Biochemist: A methionine ringed by binder side chains marks this site on the target, a HigA-family addiction module antidote protein from a Rhodospirillales bacterium.

The target reads: MSRKSRRPTPPGIMLRDMYLKPRRITVTAFAAAVGCSRKHMSDIINDRARLDAVLAARIARVLGTSTVLWLNLQAGLDAFDGEQAIKRWKPSVTFGADGKKALVK

The starting minibinder reads: SKREREIERLKKLLERLNKKIPDVFREMAEIEMNSDDEAAYKRKRAIFHKLQDAYSKADKKLQKLLQ

Here is the predicted structure of the unmutated complex.
């Protein structure tokens, strides 16, 4: 079975494991560097909070990466979680051309 | 001097790693986003970890020489 169905690695986990840990950067120091609270950074790196665009841009400047890279990782996670959340949901209607709706059987 | 040559060597190494590390990270992220190829992801991650280890060792050496 393809691994495409597994939950993607969250951007905060990527940040923690690929940058903070190997460079021995503390959560406190990194939070200060990007201009957020230590608690908010802890929430990000433990996947308790989403990574927003402003913080992603600051992280990118501090680390020398692109803003879009971090946002794409978050978007991939959101897409996976959203599809999992509605896997048993079925629409009662769909829309075809010209705004016409169709009942789903 | 030998110390000054070592400082310059380490600065150049860190500069090259700072350019390469984000590129390898981007490649890792692209595999994670665009494929289910776990083996390719793990291989790129291992390369990334080796580069970060090299960065950390070089940076530590440089800081000691600059003390």
């Amino acid at each position: 079975m393809s691994r495409k169905s597994r939950r993607p690695t969250p951007p905060g986990i990527m940040l923690r494991d690929m940058y903070l840990k190997p460079r021995r950067i503390t959560v406190t120091a990194f939070a200060a560097a990007v201009g957020c609270s230590r608690k908010h950074m802890s929430d990000i790196i433990n996947d308790r909070a989403r990574l927003d665009a402003v913080l992603a841009a600051r992280i990118a400047r501090v680390l020398g990466t692109s803003t879009v890279l971090w946002l794409n990782l978050q978007a991939g996670l959101d897409a996976f979680d959203g599809e999992q959340a509605i896997k048993r949901w079925k629409p009662s209607v769909t829309f075809g051309a010209d705004g016409k709706k169709a009942l789903v059987k | 001097s030998k110390r000054e040559r070592e400082i310059e060597r380490l600065k150049k190494l860190l500069e090259r790693l700072n350019k390469k590390i984000p590129d390898v990270f981007r490649e890792m992220a692209e595999i994670e986003m665009n494929s289910d190829d776990e083996a390719a992801y793990k291989r790129k991650r291992a390369i990334f970890h080796k580069l970060q280890d090299a960065y950390s060792k070089a940076d530590k050496k440089l800081q000691k020489l600059l003390q």

Structural biologist: That is target Met18, and both binder helices reach it. Every structure and binding effect we discuss is a model's prediction, with no assay behind it.

Biochemist: Binder Phe25 lies against target Met14, Met18, Tyr19, Leu69 and Trp70. Arg26 touches target Leu69, Phe48 target Met18 and Tyr19, and His49 target Met18. True or false: p.Phe25Tyr, p.Arg26His, p.Phe48Leu and p.His49Asp together cost predicted binding.

Structural biologist: True, a great deal, and no reliable pose emerges. A hydroxyl and a carboxylate may suit this greasy patch poorly, though no single mutation can be blamed.

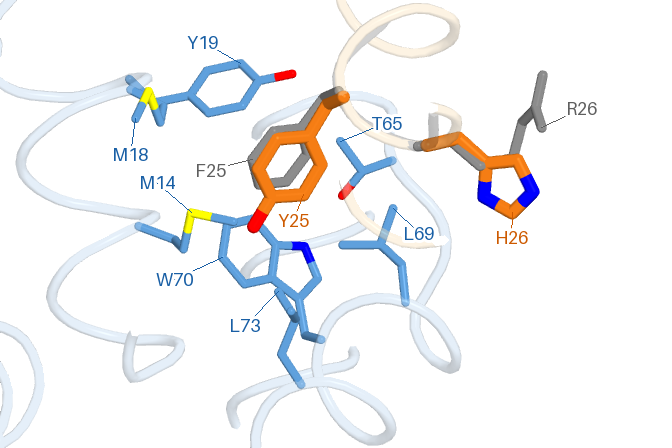
Binder p.Phe25Tyr and p.Arg26His overlaid on the earlier pose, with old side chains gray, new ones orange and target residues, including Met18 and Leu69, blue. Each close-up shows one of several predicted models, with close polar atoms joined by dashes; some don't hold up in repeat predictions, and the text doesn't count them.

Biochemist: Binder Glu32 pairs with target Arg6 and hydrogen-bonds to Thr9. Asp36 meets target Arg3 and Lys4, while Arg45 and Phe48 touch target Met18. What affinity change is expected from p.Glu32Arg, p.Asp36Tyr, p.Arg45Glu and p.Phe48Trp?

Structural biologist: A large decrease, with no dependable placement. Removing acids beside the target's basic N-terminal stretch may contribute.

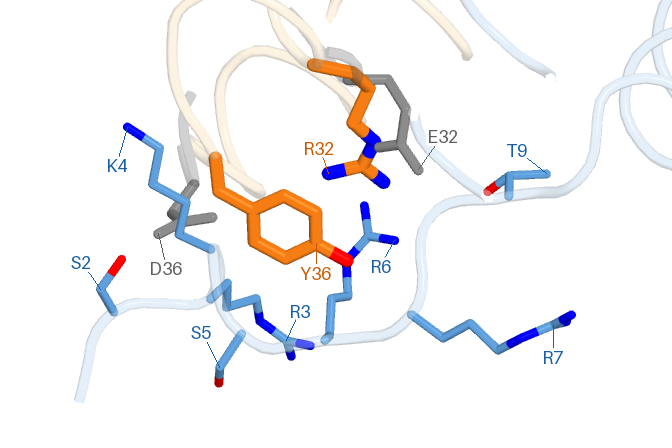
Binder p.Glu32Arg and p.Asp36Tyr overlaid on the earlier pose, near target Lys4, Arg6 and Thr9.

Biochemist: Binder Pro22, in the first helix, rests on target Gly64. Briefly: p.Pro22Glu and predicted binding?

Structural biologist: Improves it, so this becomes the working design. Glu22 lies against target Thr65 and Leu69 and hydrogen-bonds to Ser66, backbone included. Binder Asn18 also gains bonds to the target backbone at Leu63 and Gly64. The carboxylate probably anchors this loop, and losing proline may steady the helix.

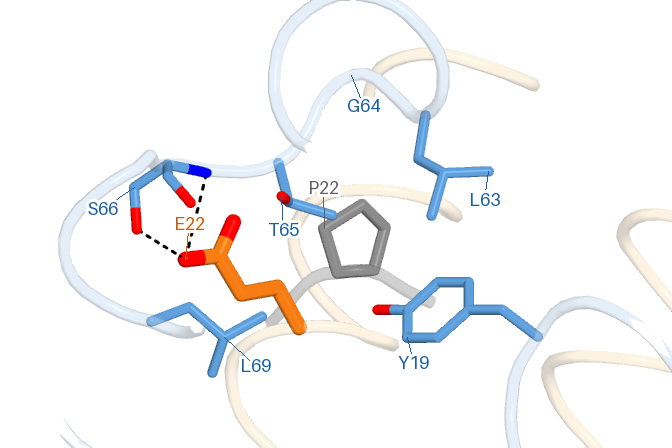
Binder p.Pro22Glu near target Thr65, Ser66 and Leu69.

Biochemist: Binder Glu22 now holds target Ser66, Glu32 target Lys4 and Thr9, Asp36 target Ser5, and Tyr55 target Arg23. With p.Glu22Lys, p.Glu32Leu, p.Asp36Leu and p.Tyr55Trp, does the modelled binder hold on more tightly?

Structural biologist: Seemingly not; its grip loosens greatly and its pose is uncertain. Lysine and leucine side chains cannot accept hydrogen bonds as those acids do, which may explain it.

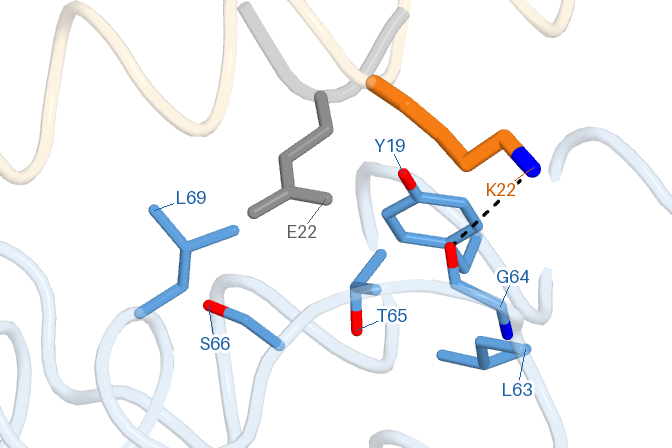
Binder p.Glu22Lys near target Thr65 and Ser66.

Biochemist: Binder Ser35 grazes target Lys4, Phe25 fills the hydrophobic patch, and Glu22 and Asp36 bond to the target serines. Do p.Glu22Gln, p.Phe25Arg, p.Ser35Tyr and p.Asp36Glu weaken or strengthen the predicted grip?

Structural biologist: They weaken it sharply, leaving no trustworthy pose. Burying arginine among methionines and leucines is one likely cost.

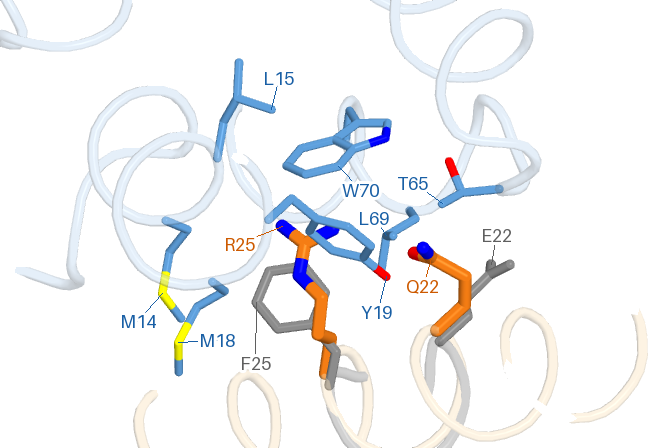
Binder p.Phe25Arg and p.Glu22Gln overlaid on the earlier pose, near target Met18, Tyr19 and Leu69.

Biochemist: Binder Asn18 bonds to target Arg23, Leu63 and Gly64, Glu32 to target Thr9, and Asp36 to target Ser5. Tyr41 brushes target Met14. True or false: p.Asn18Phe, p.Glu32Trp, p.Asp36Gln and p.Tyr41Phe lose computed binding.

Structural biologist: True, heavily, and the binder cannot be placed reliably. Bulky rings probably make poor substitutes for hydrogen-bonding groups.

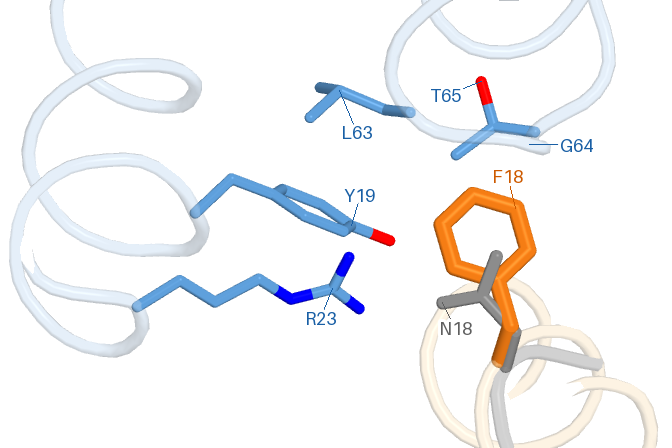
Binder p.Asn18Phe overlaid on the earlier pose, near target Arg23, Leu63 and Gly64.

Biochemist: Binder Ala29 just reaches target Met14 and Leu73, and Ser35 target Lys4. Asn34 and His49 have no lasting contact. What is the expected affinity change for p.Ala29Ile, p.Asn34Tyr, p.Ser35Thr and p.His49Met?

Structural biologist: An increase, and all four enter the working design. Ile29 settles against target Leu73, and Met49 against target Met18 and Pro22, while Tyr34 and Thr35 find no steady partner. Added hydrophobic contact plausibly helps, but the credit belongs to the set.

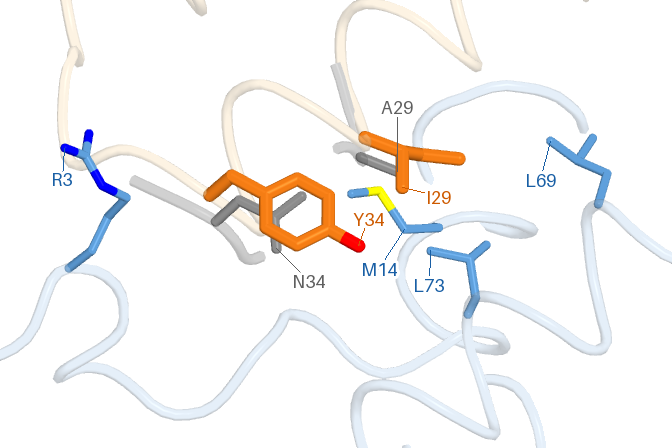
Binder p.Ala29Ile and p.Asn34Tyr, with target Arg3, Leu69 and Leu73.

Biochemist: Binder Phe25 sits in its patch, Glu32 bonds to target Lys4 and Thr9, Thr35 is free, and Glu38 skims target Arg6. Briefly: p.Phe25Ser, p.Glu32Asp, p.Thr35Val and p.Glu38Gln, and predicted binding?

Structural biologist: They impair it severely. Asp32 keeps the bonds to target Thr9 and pairs with Arg6, but Ser25 offers only a hydrogen bond to target Tyr19. I suspect the emptied hydrophobic patch most.

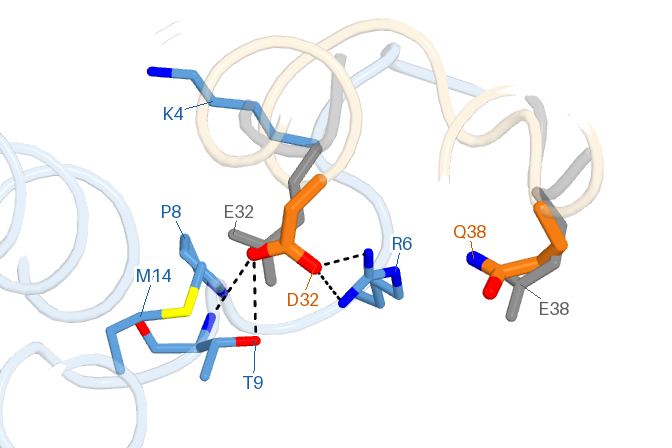
Binder p.Glu32Asp and p.Glu38Gln near target Arg6 and Thr9.

Biochemist: Take binder Glu32 alone, with its bonds to target Lys4 and Thr9. Does the p.Glu32Pro variant hold on more tightly in the model?

Structural biologist: Seemingly not; its grip loosens. Pro32 makes no lasting contact, and binder Phe25 loses target Trp70. Both the missing carboxylate and proline's strain on a helix could matter.

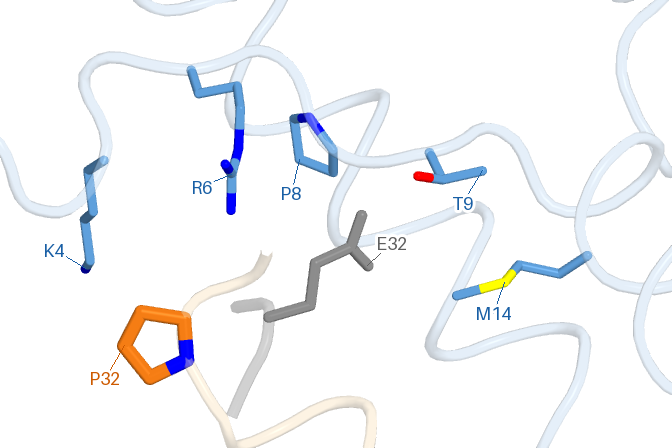
Binder p.Glu32Pro near target Lys4 and Thr9.

Biochemist: Binder Asn18 bonds to target Arg23, Leu63 and Gly64. Ile21 touches target Tyr19, Phe48 target Met18, and Ser56 bonds to the backbone of target Pro22. Do p.Asn18Gln, p.Ile21Leu, p.Phe48Leu and p.Ser56Ala weaken or strengthen the computed grip?

Structural biologist: They weaken it. Gln18 keeps its bonds to the target backbone but loses Arg23, Leu21 only grazes target Tyr19, and Ala56 drops its hydrogen bond. Leu48 still touches target Met18. Small losses seem to add up.

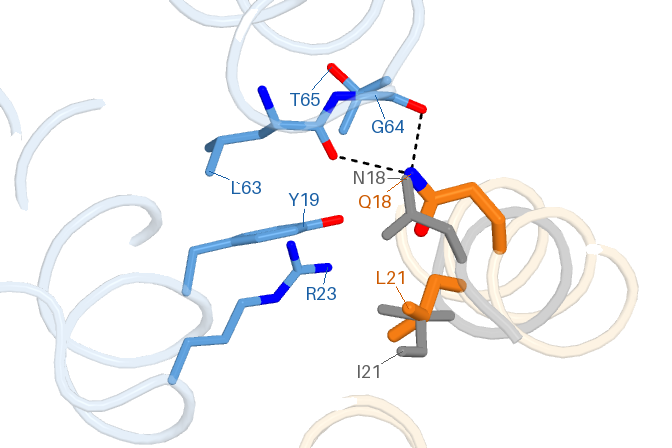
Binder p.Asn18Gln and p.Ile21Leu near target Tyr19, Arg23 and Gly64.

Biochemist: Binder Met33 rests on target Gly76. True or false: p.Met33Trp costs predicted binding.

Structural biologist: False; it gains binding and joins the working design. Trp33 spans target Pro8, Asn72, Leu73 and Gly76. Glycine presumably leaves room for the broad ring, whose packing outweighs a couple of hydrogen bonds lost elsewhere.

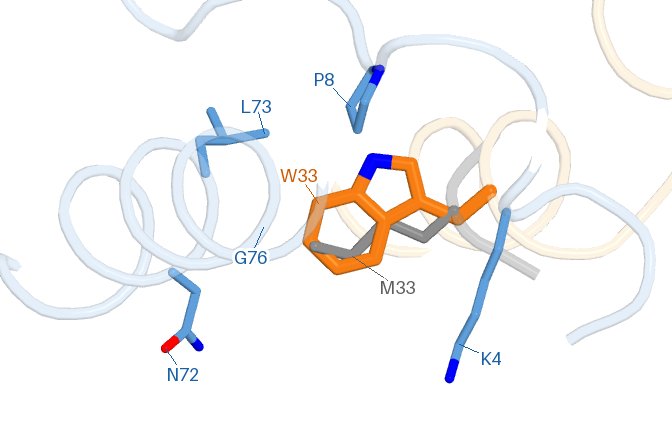
Binder p.Met33Trp with target Pro8, Asn72, Leu73 and Gly76.

Biochemist: Binder Ala40, in the second helix, has no steady target contact. What affinity change is expected from p.Ala40Leu?

Structural biologist: None to speak of, so alanine stays. Leucine finds no partner either, and extra bulk seems useless there.

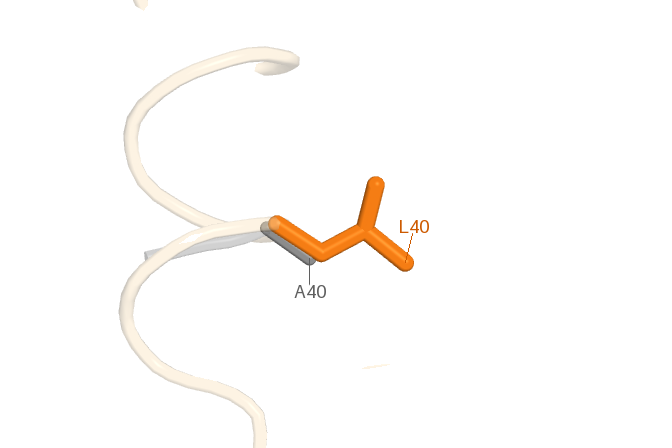
Binder p.Ala40Leu, with no target residue close enough to draw.

Biochemist: Binder Glu38 now lacks a lasting contact too. Briefly: p.Glu38Lys and predicted binding?

Structural biologist: No real effect, and it is not kept. Lys38 stays clear of the target, while binder Asp36 picks up a salt bridge to target Arg6 without evident benefit.

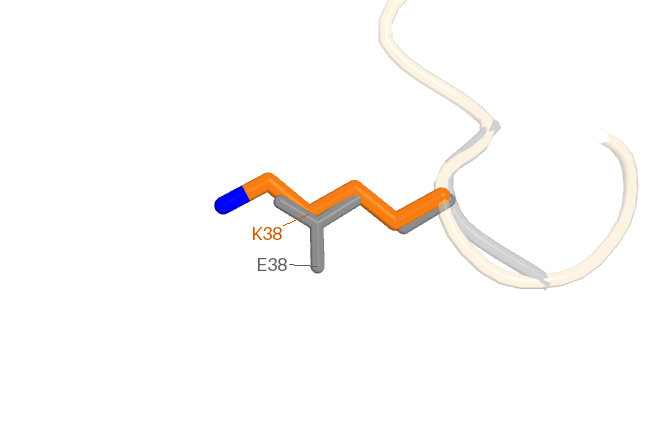
Binder p.Glu38Lys, with no target residue within drawing range.

Biochemist: Binder Glu15, in the first helix, is also unpartnered. Does the modelled p.Glu15Lys variant hold on more tightly?

Structural biologist: Seemingly not; its grip stays similar, and Glu15 remains. The lysine is unpartnered as well, so the charge here probably matters little.

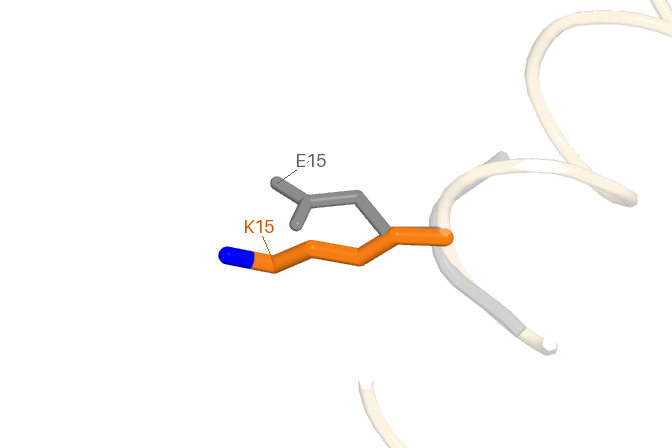
Binder p.Glu15Lys, with no target residue near enough to show.

Biochemist: Binder Arg45 brushes target Met18. Does p.Arg45Lys weaken or strengthen the predicted grip?

Structural biologist: Neither; it is essentially unchanged, and arginine stays. Lys45 lies more fully against target Met18, but either long, basic side chain apparently serves.

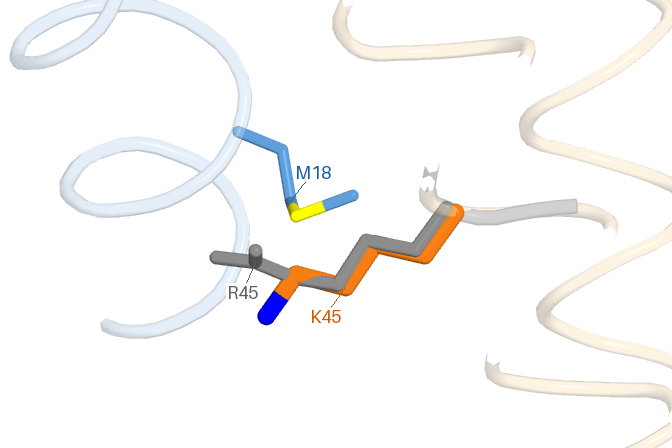
Binder p.Arg45Lys beside target Met18.

Biochemist: Binder Asn18 bonds to target Arg23 and Leu63, Glu22 holds target Ser66, Phe25 fills the patch, and Asp36 grazes target Arg3. True or false: p.Asn18Arg, p.Glu22Met, p.Phe25Pro and p.Asp36Glu cost computed binding.

Structural biologist: True, a large loss, with no credible pose. Giving up polar anchors and the central ring while putting proline in a helix is probably too much.

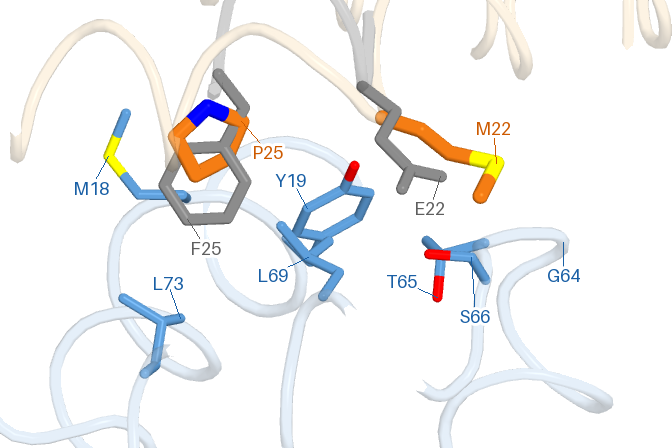
Binder p.Phe25Pro and p.Glu22Met overlaid on the earlier pose, near target Met18, Ser66 and Leu69.

Biochemist: Which design comes out best overall?

Structural biologist: The one carrying p.Pro22Glu, p.Ala29Ile, p.Met33Trp, p.Asn34Tyr, p.Ser35Thr and p.His49Met. It is predicted to bind far better than the start, with a confidently modelled interface.

Its sequence is: SKREREIERLKKLLERLNKKIEDVFREMIEIEWYTDDEAAYKRKRAIFMKLQDAYSKADKKLQKLLQ

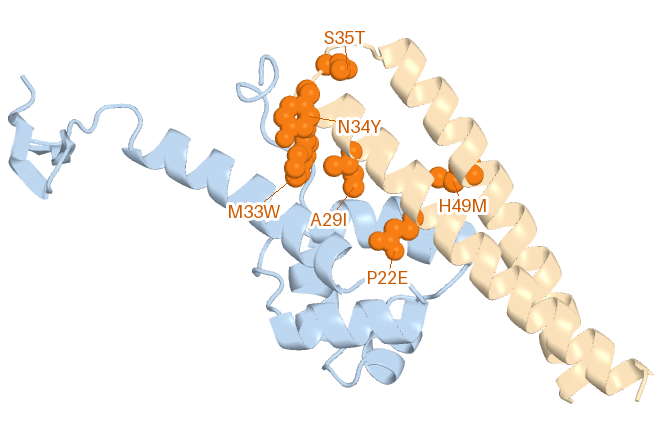
The whole final complex, target pale blue and binder pale orange, with side chains that differ from the start as orange spheres.

Biochemist: So what does this target want from a binder?

Structural biologist: The predictions favor a hydrophobic center with polar anchors around it. Binder Phe25 fills the patch around target Met18, Tyr19 and Leu69, Ile29 meets target Leu73, and a broad ring at 33 covers target Pro8 and Gly76. Binder Phe48 and Met49 add nonpolar contact with target Met18.

Around them, the favored groups are glutamate at binder 22 for target Ser66, an acid at 32 for target Thr9, and asparagine at 18 for target Arg23 and the Leu63 backbone. Binder Gln52 and Tyr55 also engage target Arg23, though Gln52 is never varied.

Avoid proline at binder 22 or 32, and be wary of stripping the polar anchors or replacing Phe25, which fares badly every time, though always alongside other mutations. The substitutions at binder 15, 38, 40 and 45 make little predicted difference.